# Weighing replacements in a nanobody against thioredoxin

The target is thioredoxin from Bacteroidota.

Target sequence: MKAIQNIEEYNQLIANSNNTPVLLDFYADWCGPCQTLLPTVEKLSKEYEGKVTIQKVNIEAVPELATLHKVRSIPNLVFIKNEKVVNTHIGLASEADLRTNLDTLSN

Starting nanobody, numbered sequentially along the chain: EVQLVESGGGLVQPGGSLRLSCAASGFTFSSATLSWVRQAPGKGLEWIGTINPGGSTYYNPSLKSLVTISRDNSKNTLYLQMNSLRAEDTATYYCAAIVLIYYPDYVRLREYWGQGTTVTVSS

Here is the predicted structure of the unmutated complex.
Amino acid sequence: MKAIQNIEEYNQLIANSNNTPVLLDFYADWCGPCQTLLPTVEKLSKEYEGKVTIQKVNIEAVPELATLHKVRSIPNLVFIKNEKVVNTHIGLASEADLRTNLDTLSN
Amino acid sequence: EVQLVESGGGLVQPGGSLRLSCAASGFTFSSATLSWVRQAPGKGLEWIGTINPGGSTYYNPSLKSLVTISRDNSKNTLYLQMNSLRAEDTATYYCAAIVLIYYPDYVRLREYWGQGTTVTVSS
């Protein structure tokens, strides 16, 4: 699963969201719940390849993105379609709930 | 009960220097990310700079040569040193902190602000 490294990569990803929707996972290395969630998100990123682009954002490495999305809690999952945020989820989530949200996003 | 109290503002002549302080309480100061932000009369907020727990500093490129941010964890105090002050530096100066709150399923990032201290640069 790719980690976004700068605002330029983010802008390209948003532009491409007109074709393939995007899920962003905002996290930090010191965040225990984030580390618990990451394996599930990584599994789904491979499974949804071509249907949803799933990438992670380290809030310390790219703080401007955390500010842009007003990230006030982590993990923070941001669902993007057609250049707009269409859904968000804060905290741990089950694989089943994530699959439901990803299926909705990709339809 | 998080508190941030700025001090050291006042009237200063153009070309002068001033050090602002921000006294902090109610959270673990040594673990917080701290910032200085200013607001000139009738204008929006302008970020000055940020200092991380480890002491690394980041500055607004337009102010970088004029300011220095430091912290003293033994006194729970954040500092802003300003040099070569001009009338355009007249503003209310605020300190802000990002504080972490840990929950079982997420971590909350809380932003706290002081009430500000006013700096007037006038001949």

Every structure and outcome here is a computed prediction, and none has been confirmed by experiment.

## 1. Asp105→Asn

Problem: Should Asp105→Asn, in the binder's CDR3 loop, be avoided?

Solution: No, it boosts predicted binding and is carried into the parent sequence, the best design so far, from which each new variant is made. Both residues lie against target Leu92 and share a backbone hydrogen bond with it. Elsewhere, binder Thr33 now touches and hydrogen-bonds to target Glu60, and binder Trp47 meets target Pro63. A neutral amide may suit the nonpolar leucine better than a charge does, though the local contacts do not explain the distant gains.

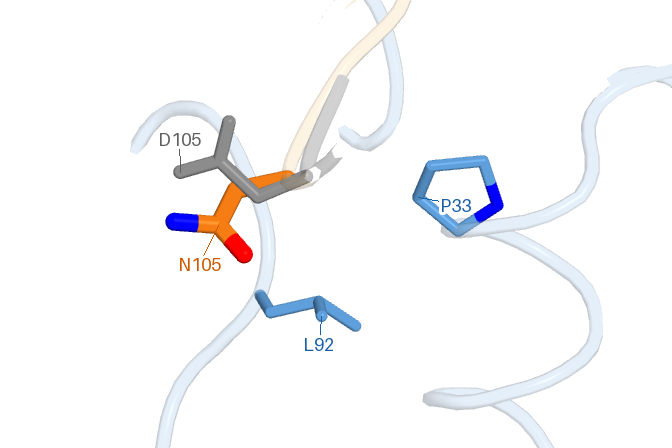
Asp105→Asn with target Pro33 and Leu92, showing the old side chain in gray, the new one in orange and target residues in blue. In every panel, a dashed line is a polar contact in that particular model; a bond that most other predictions lack is treated as absent in the text.

## 2. Leu109→Gln

Problem: How would Leu109→Gln, in CDR3, change the binder's engagement with the target?

Solution: It greatly weakens predicted engagement, so leucine stays. Binder Leu109 rests against target Arg72 and Ile74 and forms a backbone hydrogen bond with Arg72. With glutamine, the binder cannot be placed reliably, so its new contacts are unknown. A polar amide probably makes a poor substitute for leucine against this nonpolar surface.

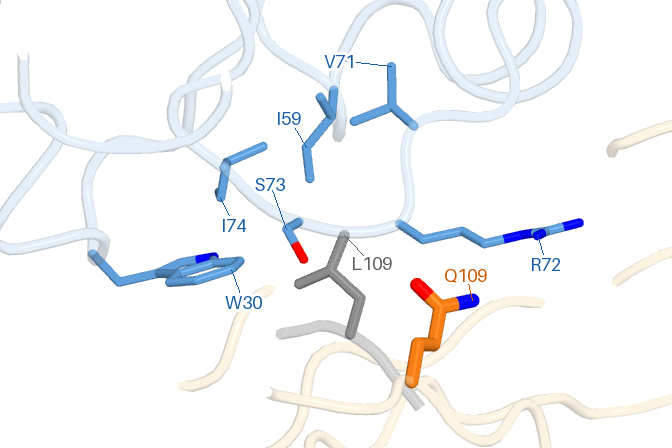
Leu109→Gln, overlaid on the parent's pose, with target residues including Trp30, Arg72 and Ile74.

## 3. Gly54→Tyr

Problem: Should I prioritize Gly54→Tyr, in CDR2, when choosing which binders to make?

Solution: Yes, predicted binding rises, and Tyr54 joins the parent sequence. Glycine has no consistent contact with the target, whereas tyrosine reaches target Trp30. The gain plausibly comes from covering more of that tryptophan's broad ring.

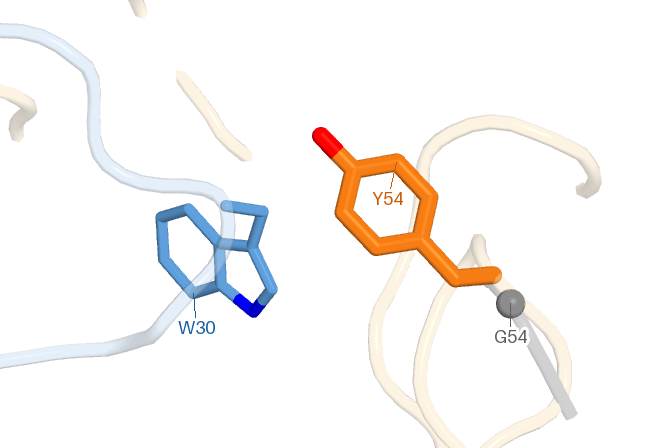
Gly54→Tyr beside target Trp30.

## 4. Thr33→Ser

Problem: Is Thr33→Ser, in CDR1, a replacement to avoid?

Solution: No, it gives a large boost in predicted binding and is carried forward. Serine keeps the hydrogen bond to target Glu60 while giving up threonine's packing against it. The contacts alone do not explain so large a gain. Removing the methyl group may relieve crowding while preserving a hydroxyl suited to the glutamate.

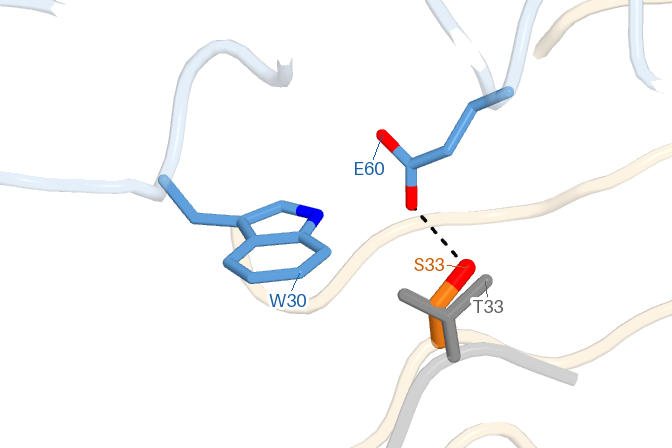
Thr33→Ser with target Trp30 and Glu60.

## 5. Arg108→Glu

Problem: What would Arg108→Glu, in CDR3, do to engagement with the target?

Solution: It leaves modelled engagement about the same, and the parent sequence keeps arginine. Either side chain only grazes target Arg72 and Ser73. A negative charge near a target arginine looks attractive on paper, but the contact may be too glancing for charge to matter.

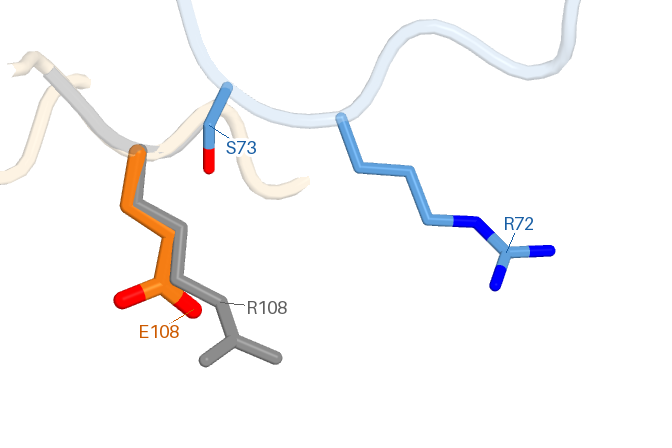
Arg108→Glu with target Arg72 and Ser73.

## 6. Arg108→Asp

Problem: Does Arg108→Asp, at the same CDR3 position, deserve priority?

Solution: Not particularly; predicted binding hardly moves, and the variant is set aside. Aspartate turns arginine's faint contact with target Ser73 into a hydrogen bond. However, binder Tyr106 loses its contact with that serine, and binder Val107 parts from target Trp30. These changes may offset one another, or each may simply matter little.

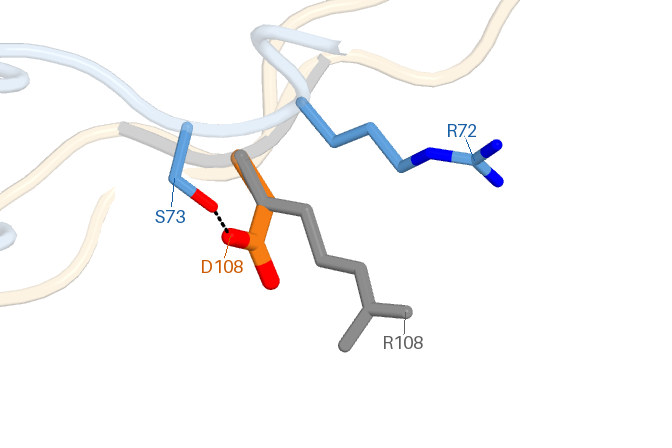
Arg108→Asp with target Arg72 and Ser73.

## 7. Leu100→Tyr

Problem: Should Leu100→Tyr, in CDR3, be avoided?

Solution: Yes, predicted binding drops, so the parent sequence is unchanged. Both residues touch target Trp30, and binder Tyr102 now does too. Yet binder Pro53 and Leu109 lose their hold on that tryptophan, and binder Tyr54 separates from target Asp29. The larger ring appears to disturb its neighbours' fit around the tryptophan.

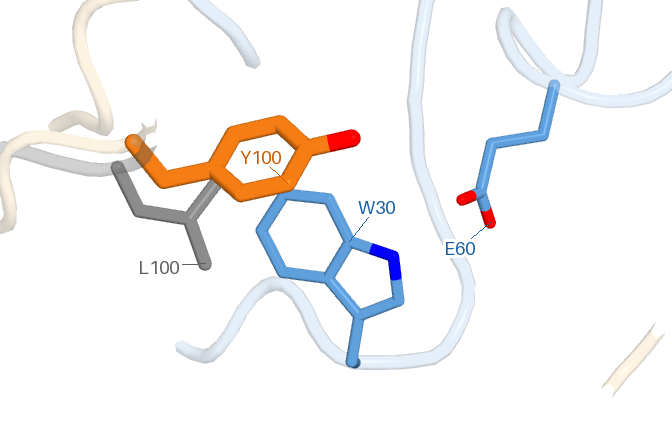
Leu100→Tyr with target Trp30 and Glu60.

## 8. Tyr103→Phe

Problem: How would Tyr103→Phe, in CDR3, alter the binder's engagement?

Solution: Predicted engagement is essentially unchanged, and tyrosine stays. With or without its hydroxyl, the ring merely brushes target Pro33, which suggests that the hydroxyl contributes little to the interface.

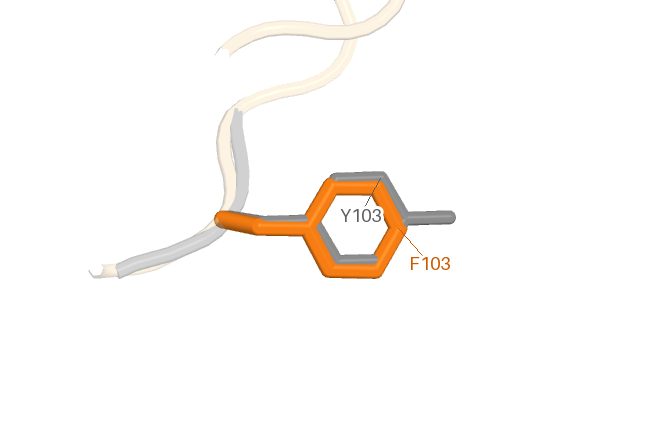
Tyr103→Phe, with no target residue near enough to be drawn.

## 9. Tyr106→Leu

Problem: Should I put Tyr106→Leu, in CDR3, high on my list of binders to make?

Solution: There is no particular reason to; computed binding is about level, and the variant is not kept. Tyrosine lies against target Ser73 and Ile90, while leucine meets target Gly91 instead. This stretch of the target seems able to accept either an aromatic or an aliphatic partner.

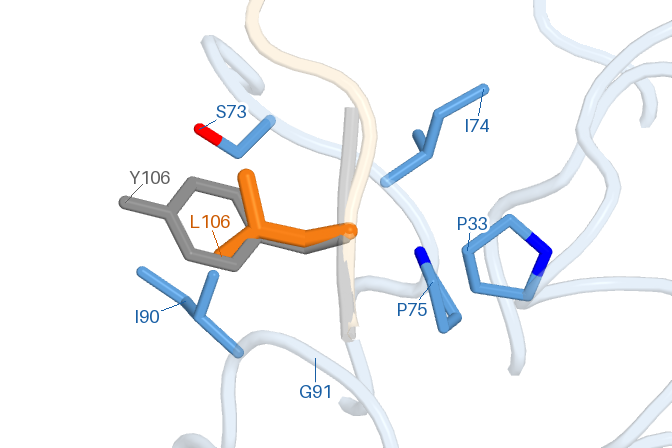
Tyr106→Leu with target residues including Ser73, Ile90 and Gly91.

## 10. Leu100→Pro

Problem: Should I steer clear of Leu100→Pro, in CDR3?

Solution: No, it improves predicted binding, and Pro100 enters the parent sequence. Proline keeps leucine's contact with target Trp30, and binder Ser33 now nestles against target Glu60. Binder Tyr106 loses target Ser73 and binder Val107 loses target Trp30, so the benefit is not a simple matter of added contact. The compact ring may fit well beside the tryptophan, or may restrain the loop in a useful shape.

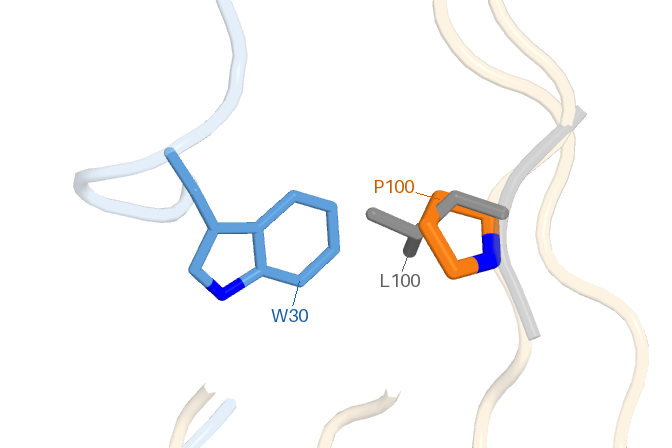
Leu100→Pro beside target Trp30.

## 11. Pro53→Leu

Problem: How would Pro53→Leu, in CDR2, affect engagement with the target?

Solution: Modelled engagement stays about the same, so proline remains. Leucine takes over the contact with target Trp30, while binder Ser33 fits less closely against target Glu60. Either nonpolar side chain appears adequate here.

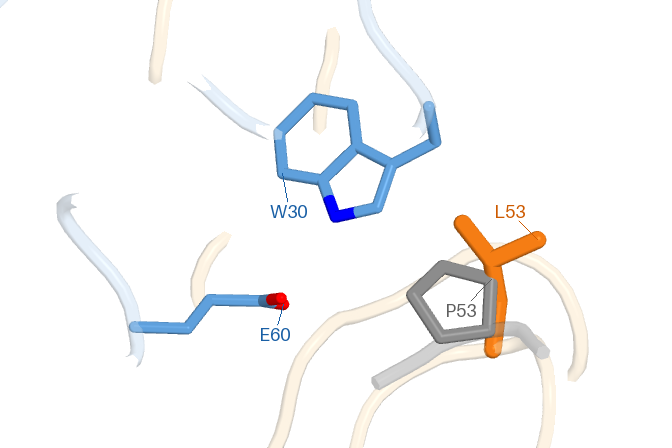
Pro53→Leu with target Trp30 and Glu60.

## 12. Tyr54→Leu

Problem: Is Tyr54→Leu, in CDR2, worth prioritizing?

Solution: Not especially; expected binding is similar, and tyrosine is retained. Leucine covers the same target residues, Asp29 and Trp30, although binder Ser33 again loses its snug fit with target Glu60. Taken with the earlier glycine comparison, this suggests that the position benefits from a side chain that reaches the tryptophan, aromatic or not.

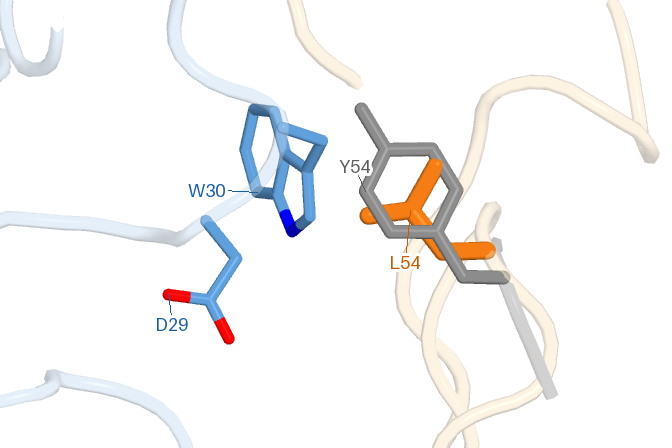
Tyr54→Leu with target Asp29 and Trp30.

## 13. Arg108→Asn

Problem: Should Arg108→Asn, in CDR3, be avoided?

Solution: Not necessarily; it is predicted to be neutral, though it is not carried forward. Where arginine skims target Arg72 and Ser73, asparagine hydrogen-bonds to the serine. Binder Tyr58 also gains a hydrogen bond to target Asn58. Such bonds may bring little net benefit when they merely replace bonds to water.

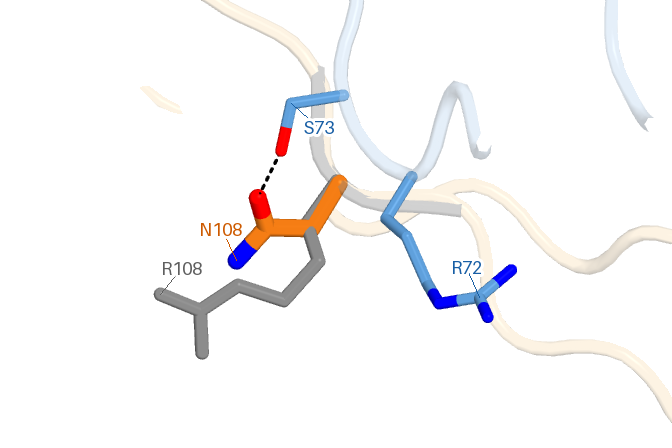
Arg108→Asn with target Arg72 and Ser73.

## 14. Tyr58→Phe

Problem: How would Tyr58→Phe, in CDR2, change the binder's engagement?

Solution: It leaves predicted engagement much as it is, and the parent sequence keeps tyrosine. Removing the hydroxyl costs the hydrogen bond to target Asp29, but the ring still rests on target Glu60 and Ala61. Binder Ser33 also loses its packing with that glutamate. The ring's contacts seem to matter more than the hydroxyl's bond.

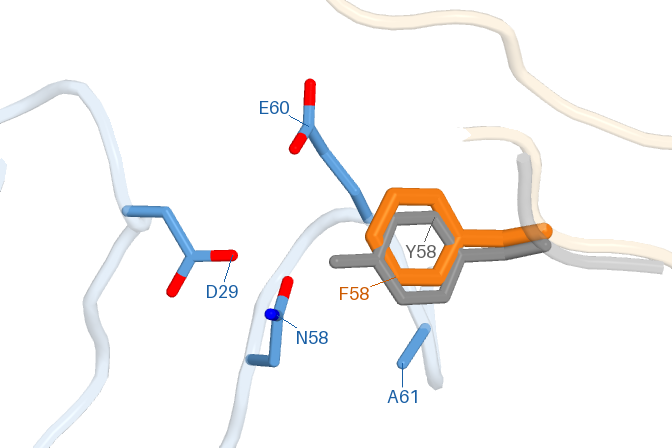
Tyr58→Phe with target Asp29, Asn58, Glu60 and Ala61.

## 15. Pro104→Tyr

Problem: Should I prioritize Pro104→Tyr, in CDR3?

Solution: There is little reason to; computed binding is about the same, and proline stays. Despite its size, tyrosine makes only the same marginal contact with target Pro33 and Leu92. Binder Tyr106 regains target Ser73 without evident benefit. Binder position 104 probably sits too far toward the rim for extra bulk to help.

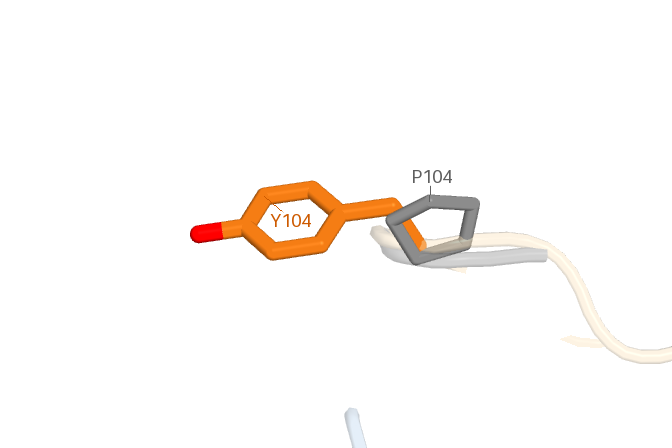
Pro104→Tyr, with no target residue close enough to appear.

## 16. Asn105→Tyr

Problem: Is Asn105→Tyr, in CDR3, one to avoid?

Solution: Not necessarily; the prediction is neutral, and asparagine remains. Tyrosine preserves both the contact with target Leu92 and the backbone hydrogen bond to it, a bond that needs no particular side chain. Since asparagine outranks aspartate and tyrosine matches asparagine, the absence of negative charge may count for more than size.

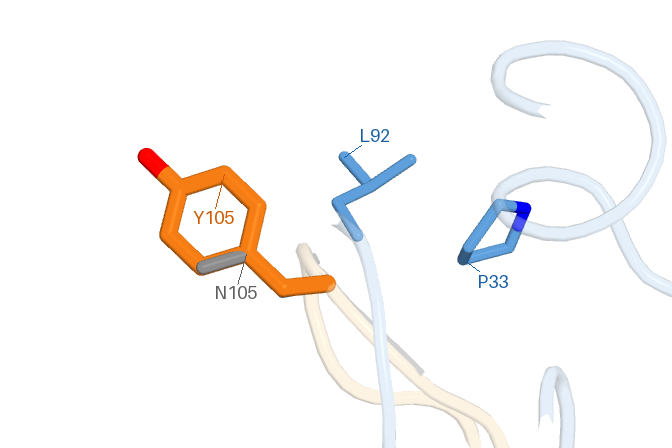
Asn105→Tyr with target Pro33 and Leu92.

## 17. Ser33→Met

Problem: What would Ser33→Met, in CDR1, do to the binder's engagement?

Solution: It weakens predicted engagement, so serine stays. Methionine spreads across target Trp30, Ile59 and Glu60, but lacks serine's hydrogen bond to the glutamate, and binder Leu109 loses touch with the tryptophan. Together with the threonine result, this suggests a tight site suited to a small hydrogen-bond donor.

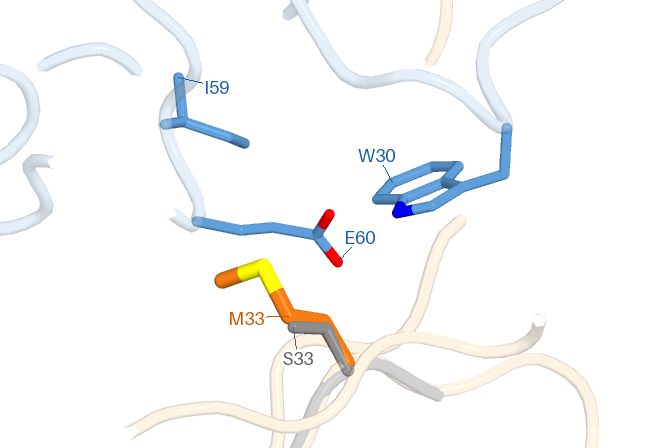
Ser33→Met with target Trp30, Ile59 and Glu60.

## 18. Tyr106→Trp

Problem: Does Tyr106→Trp, in CDR3, merit priority among binders to make?

Solution: Not particularly; predicted binding is about unchanged, and tyrosine is kept. Both rings lean on target Ile90, and binder Tyr58 picks up a hydrogen bond to target Asn58. The larger ring finds no additional partner, consistent with a position that tolerates several bulky side chains.

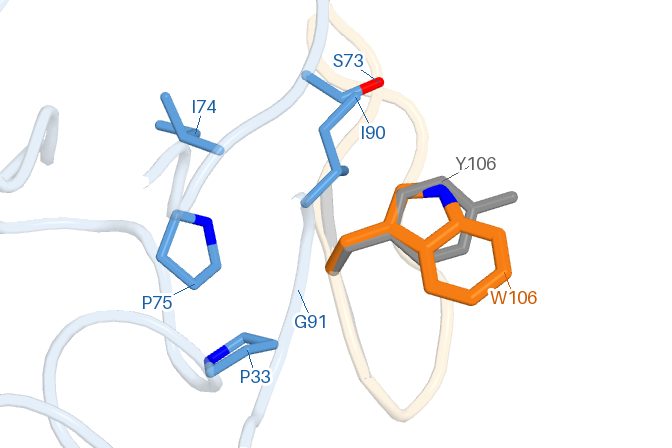
Tyr106→Trp with target residues including Ser73, Ile90 and Gly91.

## What this target wants from a binder

The best design carries Thr33→Ser/Gly54→Tyr/Leu100→Pro/Asp105→Asn. It ranks far above the start in predicted binding, and its interface is modelled with confidence.

Its sequence is: EVQLVESGGGLVQPGGSLRLSCAASGFTFSSASLSWVRQAPGKGLEWIGTINPYGSTYYNPSLKSLVTISRDNSKNTLYLQMNSLRAEDTATYYCAAIVPIYYPNYVRLREYWGQGTTVTVSS

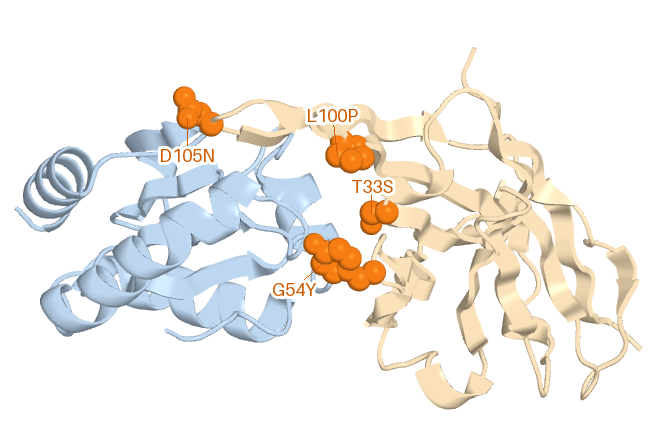
The whole final complex, with the target in pale blue, the binder in pale orange and the side chains that differ from the start as orange spheres.

The predictions favor a binder that surrounds target Trp30 with well-fitted, mostly nonpolar side chains, here from binder Asn52, Pro53, Tyr54, Pro100 and Leu109. Proline or leucine serves at binder position 53, tyrosine or leucine at 54, and proline does best of those tried at 100.

At target Glu60, they favor a small donor, serine, at binder position 33. Binder Asn52 also hydrogen-bonds to this glutamate, while Thr50 and an aromatic ring at 58 lie against it. The binder's framework residue Trp47 extends the interface to target Pro63.

Along CDR3, the modelled interface rests on backbone hydrogen bonds from binder positions 105, 107 and 109 to target Leu92, Ile74 and Arg72, respectively, with binder Val107 also touching target Cys31. The predictions favor an uncharged residue at binder position 105 and, strongly, leucine over glutamine at 109. Binder positions 103, 104, 106 and 108 tolerate the replacements tried without gaining from them.

The binder residues that the predictions advise against are glutamine at 109, threonine or methionine at 33, tyrosine at 100, glycine at 54 and aspartate at 105.